Side-chain swaps in a nanobody modelled against a HEPN domain-containing protein

The target was a HEPN domain-containing protein from Actinomycetes.

Target sequence: MAGTRECNSVVTAGRLSKAVEFFDAAEHLEDEMPNAAGDLFVDAGIAASDVICCVRLGVHSSGGTHSEAITLLRTADSGSEKYLSTLLGLKDKAAYTHQDLSTAECKKMNRAASHLVETAKRVTASASHKPDTEKQRQPDR

Starting nanobody sequence: QVQLQESGGGLVQPGGSLRLSCAASGSSISIYYMGWYRQPPGKQREWVATIRPDGTTYYADSVKGRFAISRDNAKNTVYLQMNDLKPEDTAVYYCNAVRGRDISWGQGTQVTVSS

Folding the sequences together gives this model.
Amino acid sequence: MAGTRECNSVVTAGRLSKAVEFFDAAEHLEDEMPNAAGDLFVDAGIAASDVICCVRLGVHSSGGTHSEAITLLRTADSGSEKYLSTLLGLKDKAAYTHQDLSTAECKKMNRAASHLVETAKRVTASASHKPDTEKQRQPDR
Amino acid sequence: QVQLQESGGGLVQPGGSLRLSCAASGSSISIYYMGWYRQPPGKQREWVATIRPDGTTYYADSVKGRFAISRDNAKNTVYLQMNDLKPEDTAVYYCNAVRGRDISWGQGTQVTVSS
Repeated sequence: MAGTRECNSVVTAGRLSKAVEFFDAAEHLEDEMPNAAGDLFVDAGIAASDVICCVRLGVHSSGGTHSEAITLLRTADSGSEKYLSTLLGLKDKAAYTHQDLSTAECKKMNRAASHLVETAKRVTASASHKPDTEKQRQPDR
Repeated sequence: QVQLQESGGGLVQPGGSLRLSCAASGSSISIYYMGWYRQPPGKQREWVATIRPDGTTYYADSVKGRFAISRDNAKNTVYLQMNDLKPEDTAVYYCNAVRGRDISWGQGTQVTVSS
């Protein structure tokens, strides 16, 4: 359908690593630099969404609208899309108004990103069958 | 492009078993991610299991240890073996096939678990 791109275990592992890195950085900055933290929470959530879609669908959103990315995530993990919607909605609002994120907004972004990152970790850890031998990847699943 | 038809649903008592089938036509499923999803009464469709082209399987926590997804490329069919069924497993079950931009869904088969 709309902008998707196929993914493999290498792409999935890289996206998961970035999701964790961005989330940890966002939490570190949250109290002192809420706008930077908010941007990193969004990046973490997008990377986590890509992981979930890659694991369950073999594709992730690429080049599409926010609505298309949210719909793809709902297909992969119904209920998770609301957290992605929250992150993307707050980023759009901040960009259009050019106003600082409030403390409450940043905490809302933290909770949404946290849910997505933890879900991404769980779905990658749930593999029940080893990939074939041509996939010599880190076992970060 | 790929067309999917589920079968094998029905009424079963708690603790019972069912095997769902998803017969595919139009294209070989060997290169597709195949999945099972379910929609309980009054709820949103939820993911149940995925099998990748390389045979790797993933399961929702609620079904892990009780359900098994499998694939028979020669028969162009995907299965969901459901054991130790519980009332909360009652749902319409859908299979899907994903490759690139191609996402195909079956029509669904009803599974009812009732004492």

All structures and outcomes were computed, so statements about binding describe the predicted quality of the interface and were not tested by experiment.

The first swap, p.Gly100Arg in CDR3 (each chain numbered sequentially), was predicted to be damaging relative to the starting nanobody, which served as the reference. The backbone of Gly100 had formed hydrogen bonds to target Thr4 and Glu6, whereas the mutant could not be placed reliably on the target. Glycine allows close approaches and backbone angles that other residues cannot easily adopt, and these bonds may have depended on that freedom.

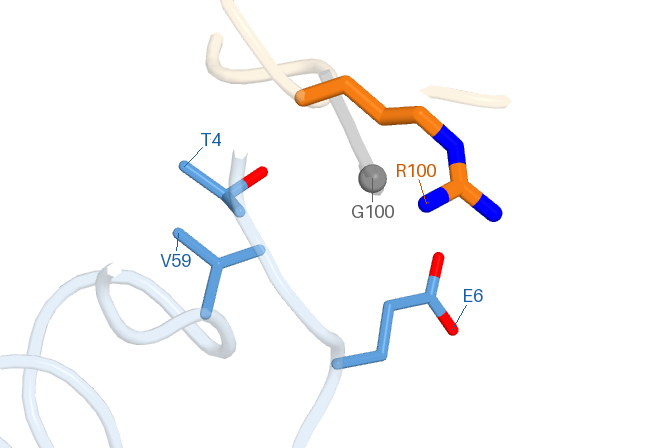
The p.Gly100Arg swap beside target Thr4, Glu6 and Val59, with the old residue in gray, the new side chain in orange and target residues in blue. Only one of the repeated predictions is pictured each time, with dashes for its possible hydrogen bonds; the text counts only contacts that most of the models share.

Predicted binding was weaker with p.Tyr58Lys in CDR2. The tyrosine had rested against target Val55, Ser126 and Ala127, and no dependable pose emerged with lysine. A charged, flexible side chain was probably a poor match for this largely nonpolar patch.

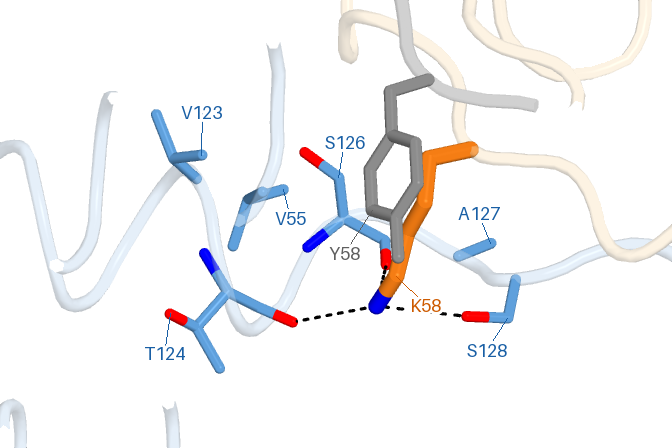
The p.Tyr58Lys swap with target Val55, Ser126, Ala127 and their neighbours.

The p.Gly100Tyr mutant was also predicted to bind more weakly than the reference. Its position on the target was uncertain, so the fate of the backbone bonds to target Thr4 and Glu6 could not be read. An aromatic ring may have been hard to accommodate where the loop lay so close to the target.

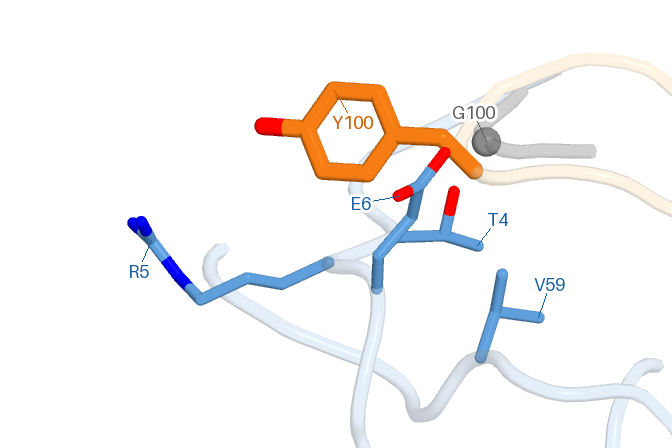
The p.Gly100Tyr mutant laid onto the reference pose, with target Thr4, Arg5, Glu6 and Val59.

In CDR1, p.Tyr33Leu was predicted to be damaging. Tyr33 had lain against target Leu57 and Gly58, and the leucine mutant gave no well-defined complex. A flat ring can cover the backbone exposed at a glycine, which a shorter, branched side chain may have done less well.

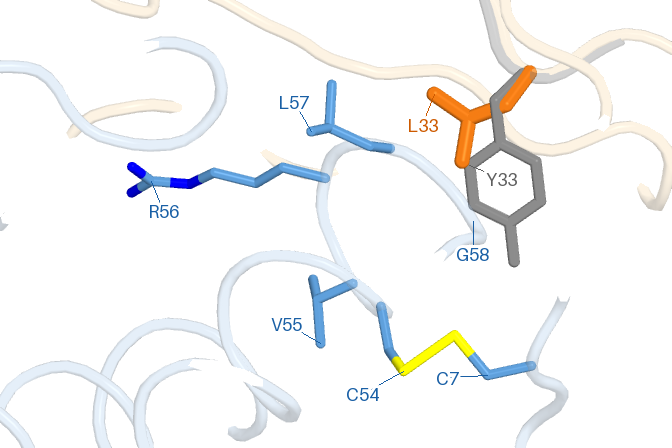
The p.Tyr33Leu mutant superimposed on the reference pose, with target Cys7 and Cys54 through Gly58.

Introducing an acid with p.Gly100Asp weakened predicted binding. No trustworthy pose was obtained to compare with the glycine's hydrogen bonds. Repulsion from target Glu6 was conceivable, but charge alone could not explain a position where arginine and tyrosine had also been unfavorable.

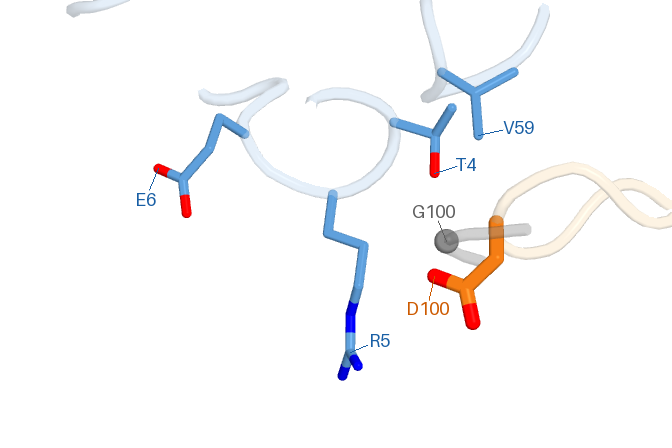
The p.Gly100Asp swap near target Thr4, Arg5, Glu6 and Val59.

The neighbouring swap p.Arg101Tyr was predicted to be tolerated, with binding about unchanged. Arg101 had shared a backbone-to-backbone hydrogen bond with target Met1, and the tyrosine instead leaned on target Thr4. Elsewhere, the salt bridge from nanobody Asp61 to target Arg122 disappeared. The new packing may have offset these losses, but there was no net gain and the swap was not kept.

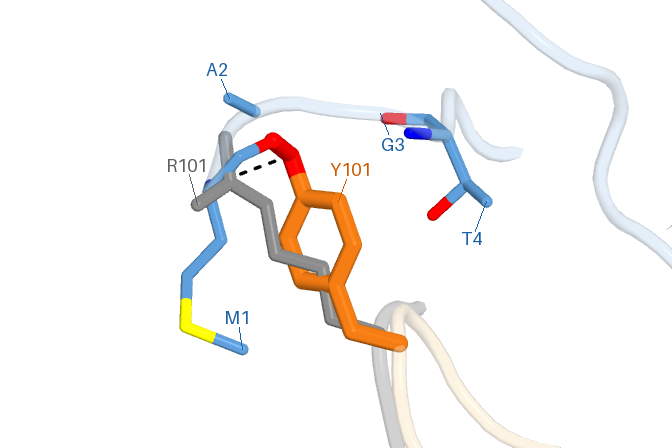
The p.Arg101Tyr swap alongside target Met1, Ala2, Gly3 and Thr4.

With p.Val98Met, also in CDR3, predicted binding was weaker. Val98 had made hydrophobic contact with target Leu57 and Val59, while the mutant's placement remained unresolved. Because methionine is also nonpolar, the result suggested that the compact shape of valine mattered as well as its hydrophobicity.

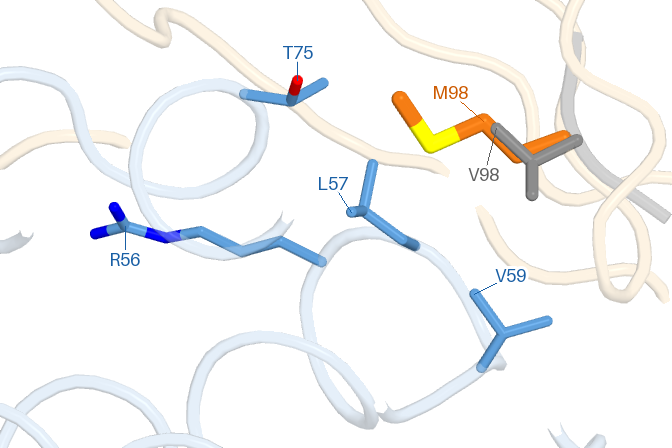
The p.Val98Met mutant laid onto the reference pose, with target Arg56, Leu57, Val59 and Thr75.

Enlarging a CDR2 ring through p.Tyr58Trp was predicted to be damaging. The tyrosine's contacts with target Val55, Ser126 and Ala127 gave way to an uncertain arrangement of the two proteins. Aromatic character was apparently not sufficient here, and the indole may have been too bulky for the patch.

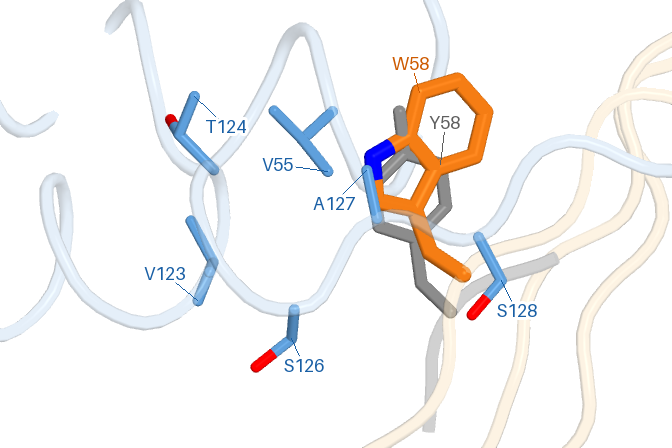
The p.Tyr58Trp swap with target Val55, Val123, Thr124 and Ser126 through Ser128.

The p.Tyr33Lys mutant had weaker predicted binding than the reference. It lacked the ring that had covered target Leu57 and Gly58, and it could not be positioned with confidence. Taken with the leucine result, this pointed to a preference for a broad aromatic surface at nanobody position 33.

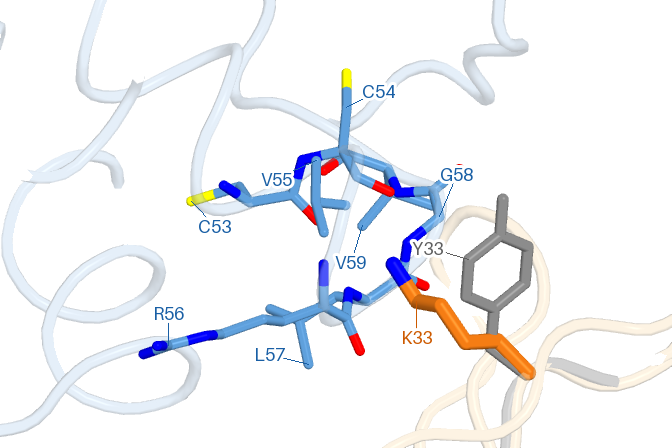
The p.Tyr33Lys mutant superimposed on the reference pose, with target Cys53 through Val59.

Predicted binding fell with p.Asp54Tyr in CDR2. Asp54 had only grazed target Pro131 and Asp132, yet the tyrosine mutant yielded no reliable complex. Such marginal contacts did not explain the result.

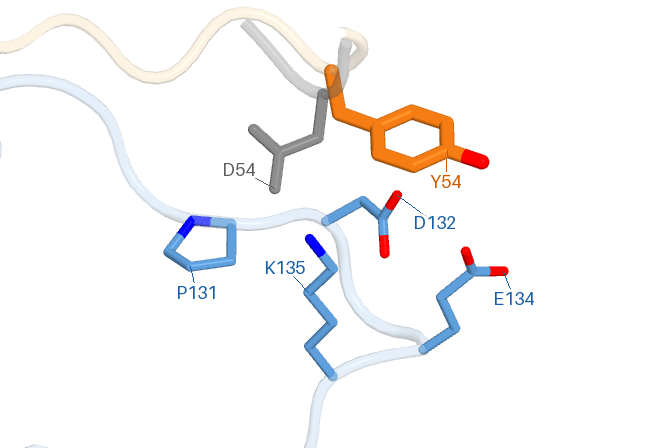
The p.Asp54Tyr mutant laid onto the reference pose, with target Pro131, Asp132, Glu134 and Lys135.

The p.Gly100Asn swap was predicted to be damaging. Asparagine can often adopt backbone conformations otherwise typical of glycine, but no convincing pose preserved the bonds to target Thr4 and Glu6. Even a modest, neutral side chain seemed unwelcome there.

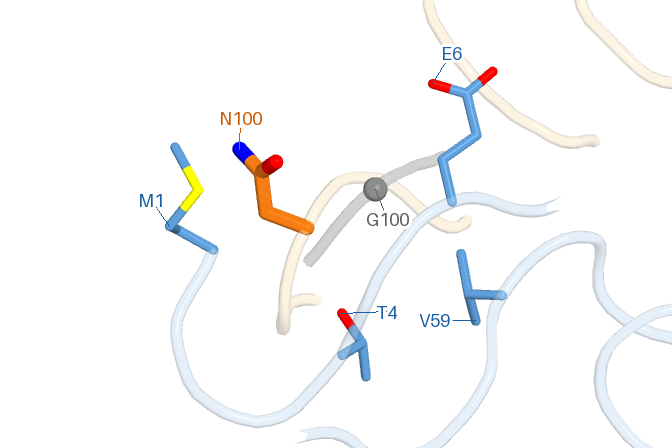
The p.Gly100Asn swap near target Met1, Thr4, Glu6 and Val59.

The longer amide of p.Gly100Gln likewise gave weaker predicted binding. Its contacts could not be assigned with confidence, and the outcome fitted the inference that the close approach to target Thr4 and Glu6 relied on glycine. The starting nanobody remained the reference.

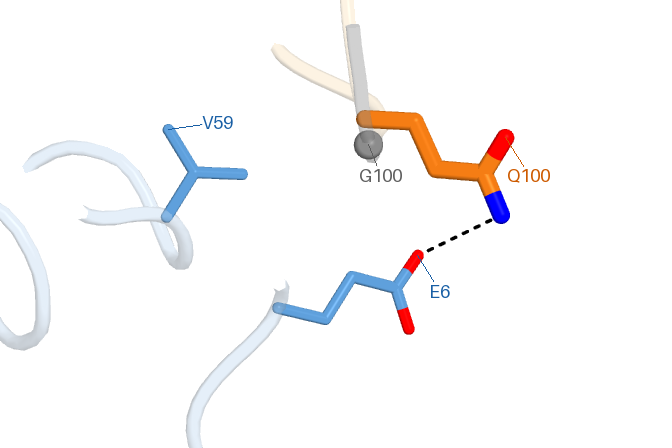
The p.Gly100Gln swap beside target Glu6 and Val59.

Predicted binding was much stronger with p.Arg52Gln in CDR2. Arg52 had made only glancing contact with target Ser9, whereas the glutamine formed a hydrogen bond to the backbone of target Val55. That residue lay near the end of a helix, where backbone carbonyls are often free to accept a bond. A shorter, neutral amide probably reached this site more readily than arginine, and removing a large charged group that contributed little may also have helped. This mutant became the reference.

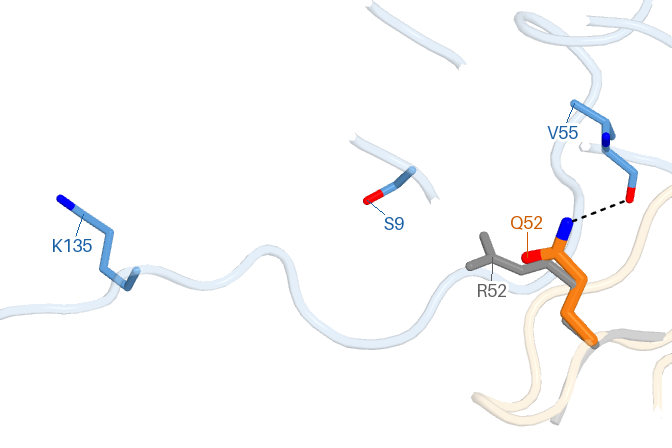
The p.Arg52Gln swap with target Ser9, Val55 and Lys135.

Added to that reference, p.Tyr58Leu was predicted to be advantageous. Leucine kept the tyrosine's contacts with target Val55 and Ala127 but not the one with Ser126. A hydrogen bond from nanobody Thr57 to the backbone of target His129 was also lost, as was the contact of nanobody Tyr59 with target Ser128, so the contacts alone did not account for the gain. A medium-sized aliphatic side chain may have fitted the nonpolar patch better than a ring or a charged chain, although lysine and tryptophan had been tried only before Gln52 was present. The swap was carried forward, making p.Arg52Gln/p.Tyr58Leu the reference.

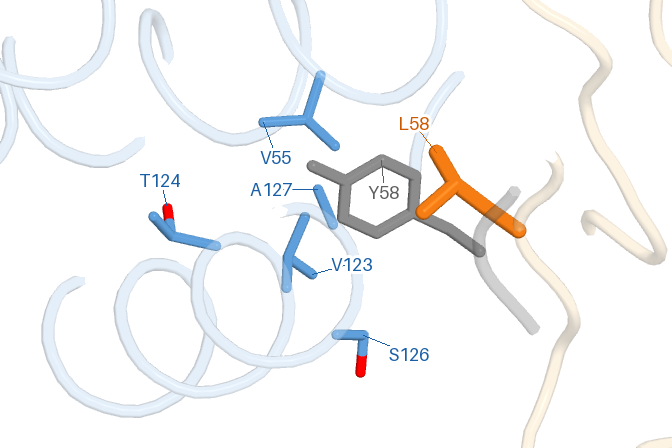
The p.Tyr58Leu swap with target Val55, Val123, Thr124, Ser126 and Ala127.

The CDR1 swap p.Ser28Asp left predicted binding essentially unchanged. Neither serine nor aspartate made a persistent contact with the target, which probably explained why the added charge was tolerated. The reference retained Ser28.

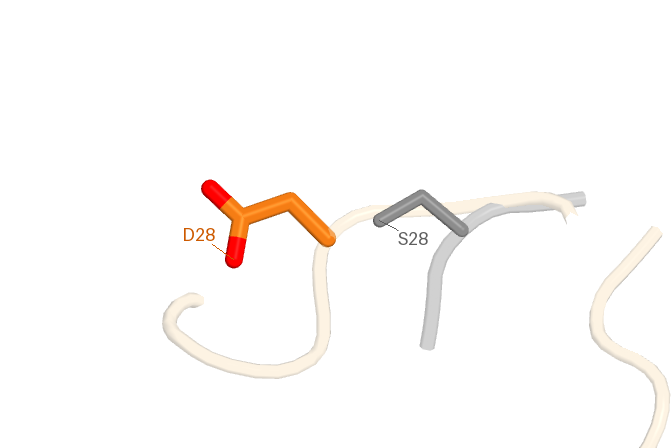
The p.Ser28Asp swap, with no target residue close enough to be drawn.

When p.Gly100Arg was repeated on the reference carrying Gln52 and Leu58, predicted binding was much weaker. This time the contacts could be read: Arg100 kept the backbone hydrogen bond to target Glu6, lay against that residue and formed a salt bridge with it. However, the backbone bond to target Thr4 was gone, and nanobody Tyr37 lost its contact with target Thr75. Making room for the side chain may have shifted the nanobody, at a cost that an attractive charge pair did not repay. The swap was discarded.

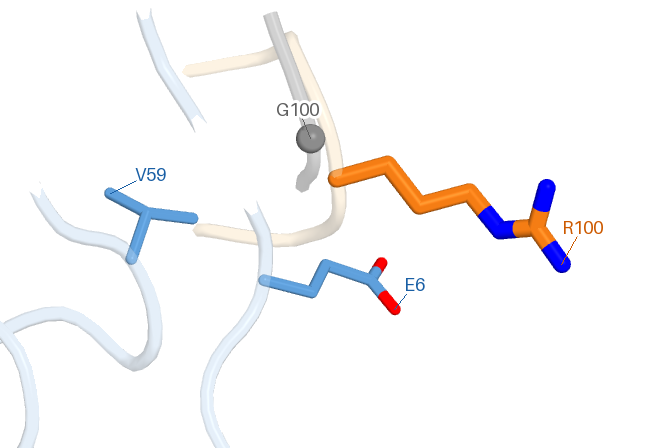
The p.Gly100Arg swap in the p.Arg52Gln/p.Tyr58Leu background, beside target Glu6 and Val59.

The best design overall was p.Arg52Gln/p.Tyr58Leu. Its predicted binding was much stronger than that of the starting nanobody, and its interface was modelled with moderate confidence.

Final nanobody sequence: QVQLQESGGGLVQPGGSLRLSCAASGSSISIYYMGWYRQPPGKQREWVATIQPDGTTLYADSVKGRFAISRDNAKNTVYLQMNDLKPEDTAVYYCNAVRGRDISWGQGTQVTVSS

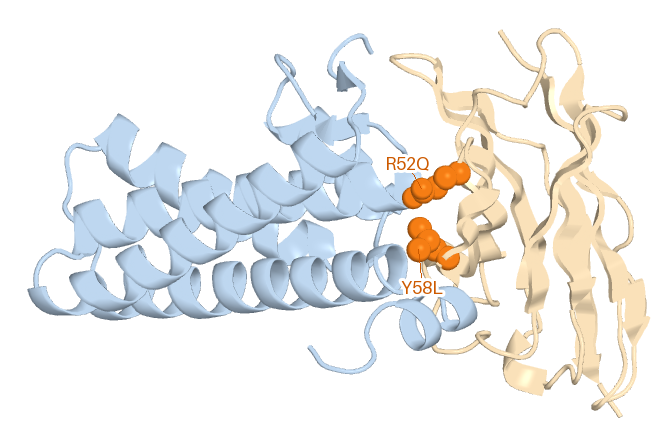
The whole final complex, with the target in pale blue, the nanobody in pale orange and the side chains of Gln52 and Leu58 as orange spheres.

Overall, the predictions favored a binder that fitted closely around target Val55 through Val59. In CDR2, this meant a neutral hydrogen-bonding side chain, Gln52, directed at the backbone of target Val55, and a medium-sized hydrophobic one, Leu58, against target Val55 and Ala127. In the other loops, the preferred residues were aromatic Tyr33 over target Leu57 and Gly58, compact Val98 against target Leu57 and Val59, and Gly100, whose backbone bonded to target Thr4 and Glu6.

Several nanobody residues supported the modelled interface but were never varied, so their preferences remained unknown. Trp47 and Thr50 lay against target Arg56, with Thr50 also bonding to its backbone. Tyr37 and Trp105 contacted target Thr75, Gln44 bonded to target Ser78 and Glu81, and the backbone of Arg45 bonded to target Ser78.

The predictions were indifferent to the swaps tried at nanobody positions 28 and 101. They argued against leucine or lysine at 33, tyrosine at 54, lysine or tryptophan at 58, methionine at 98, and every replacement tried for Gly100, even one that gained a salt bridge. On this surface, they favored hydrogen bonds involving the backbone and well-sized nonpolar contacts over added bulk or charge.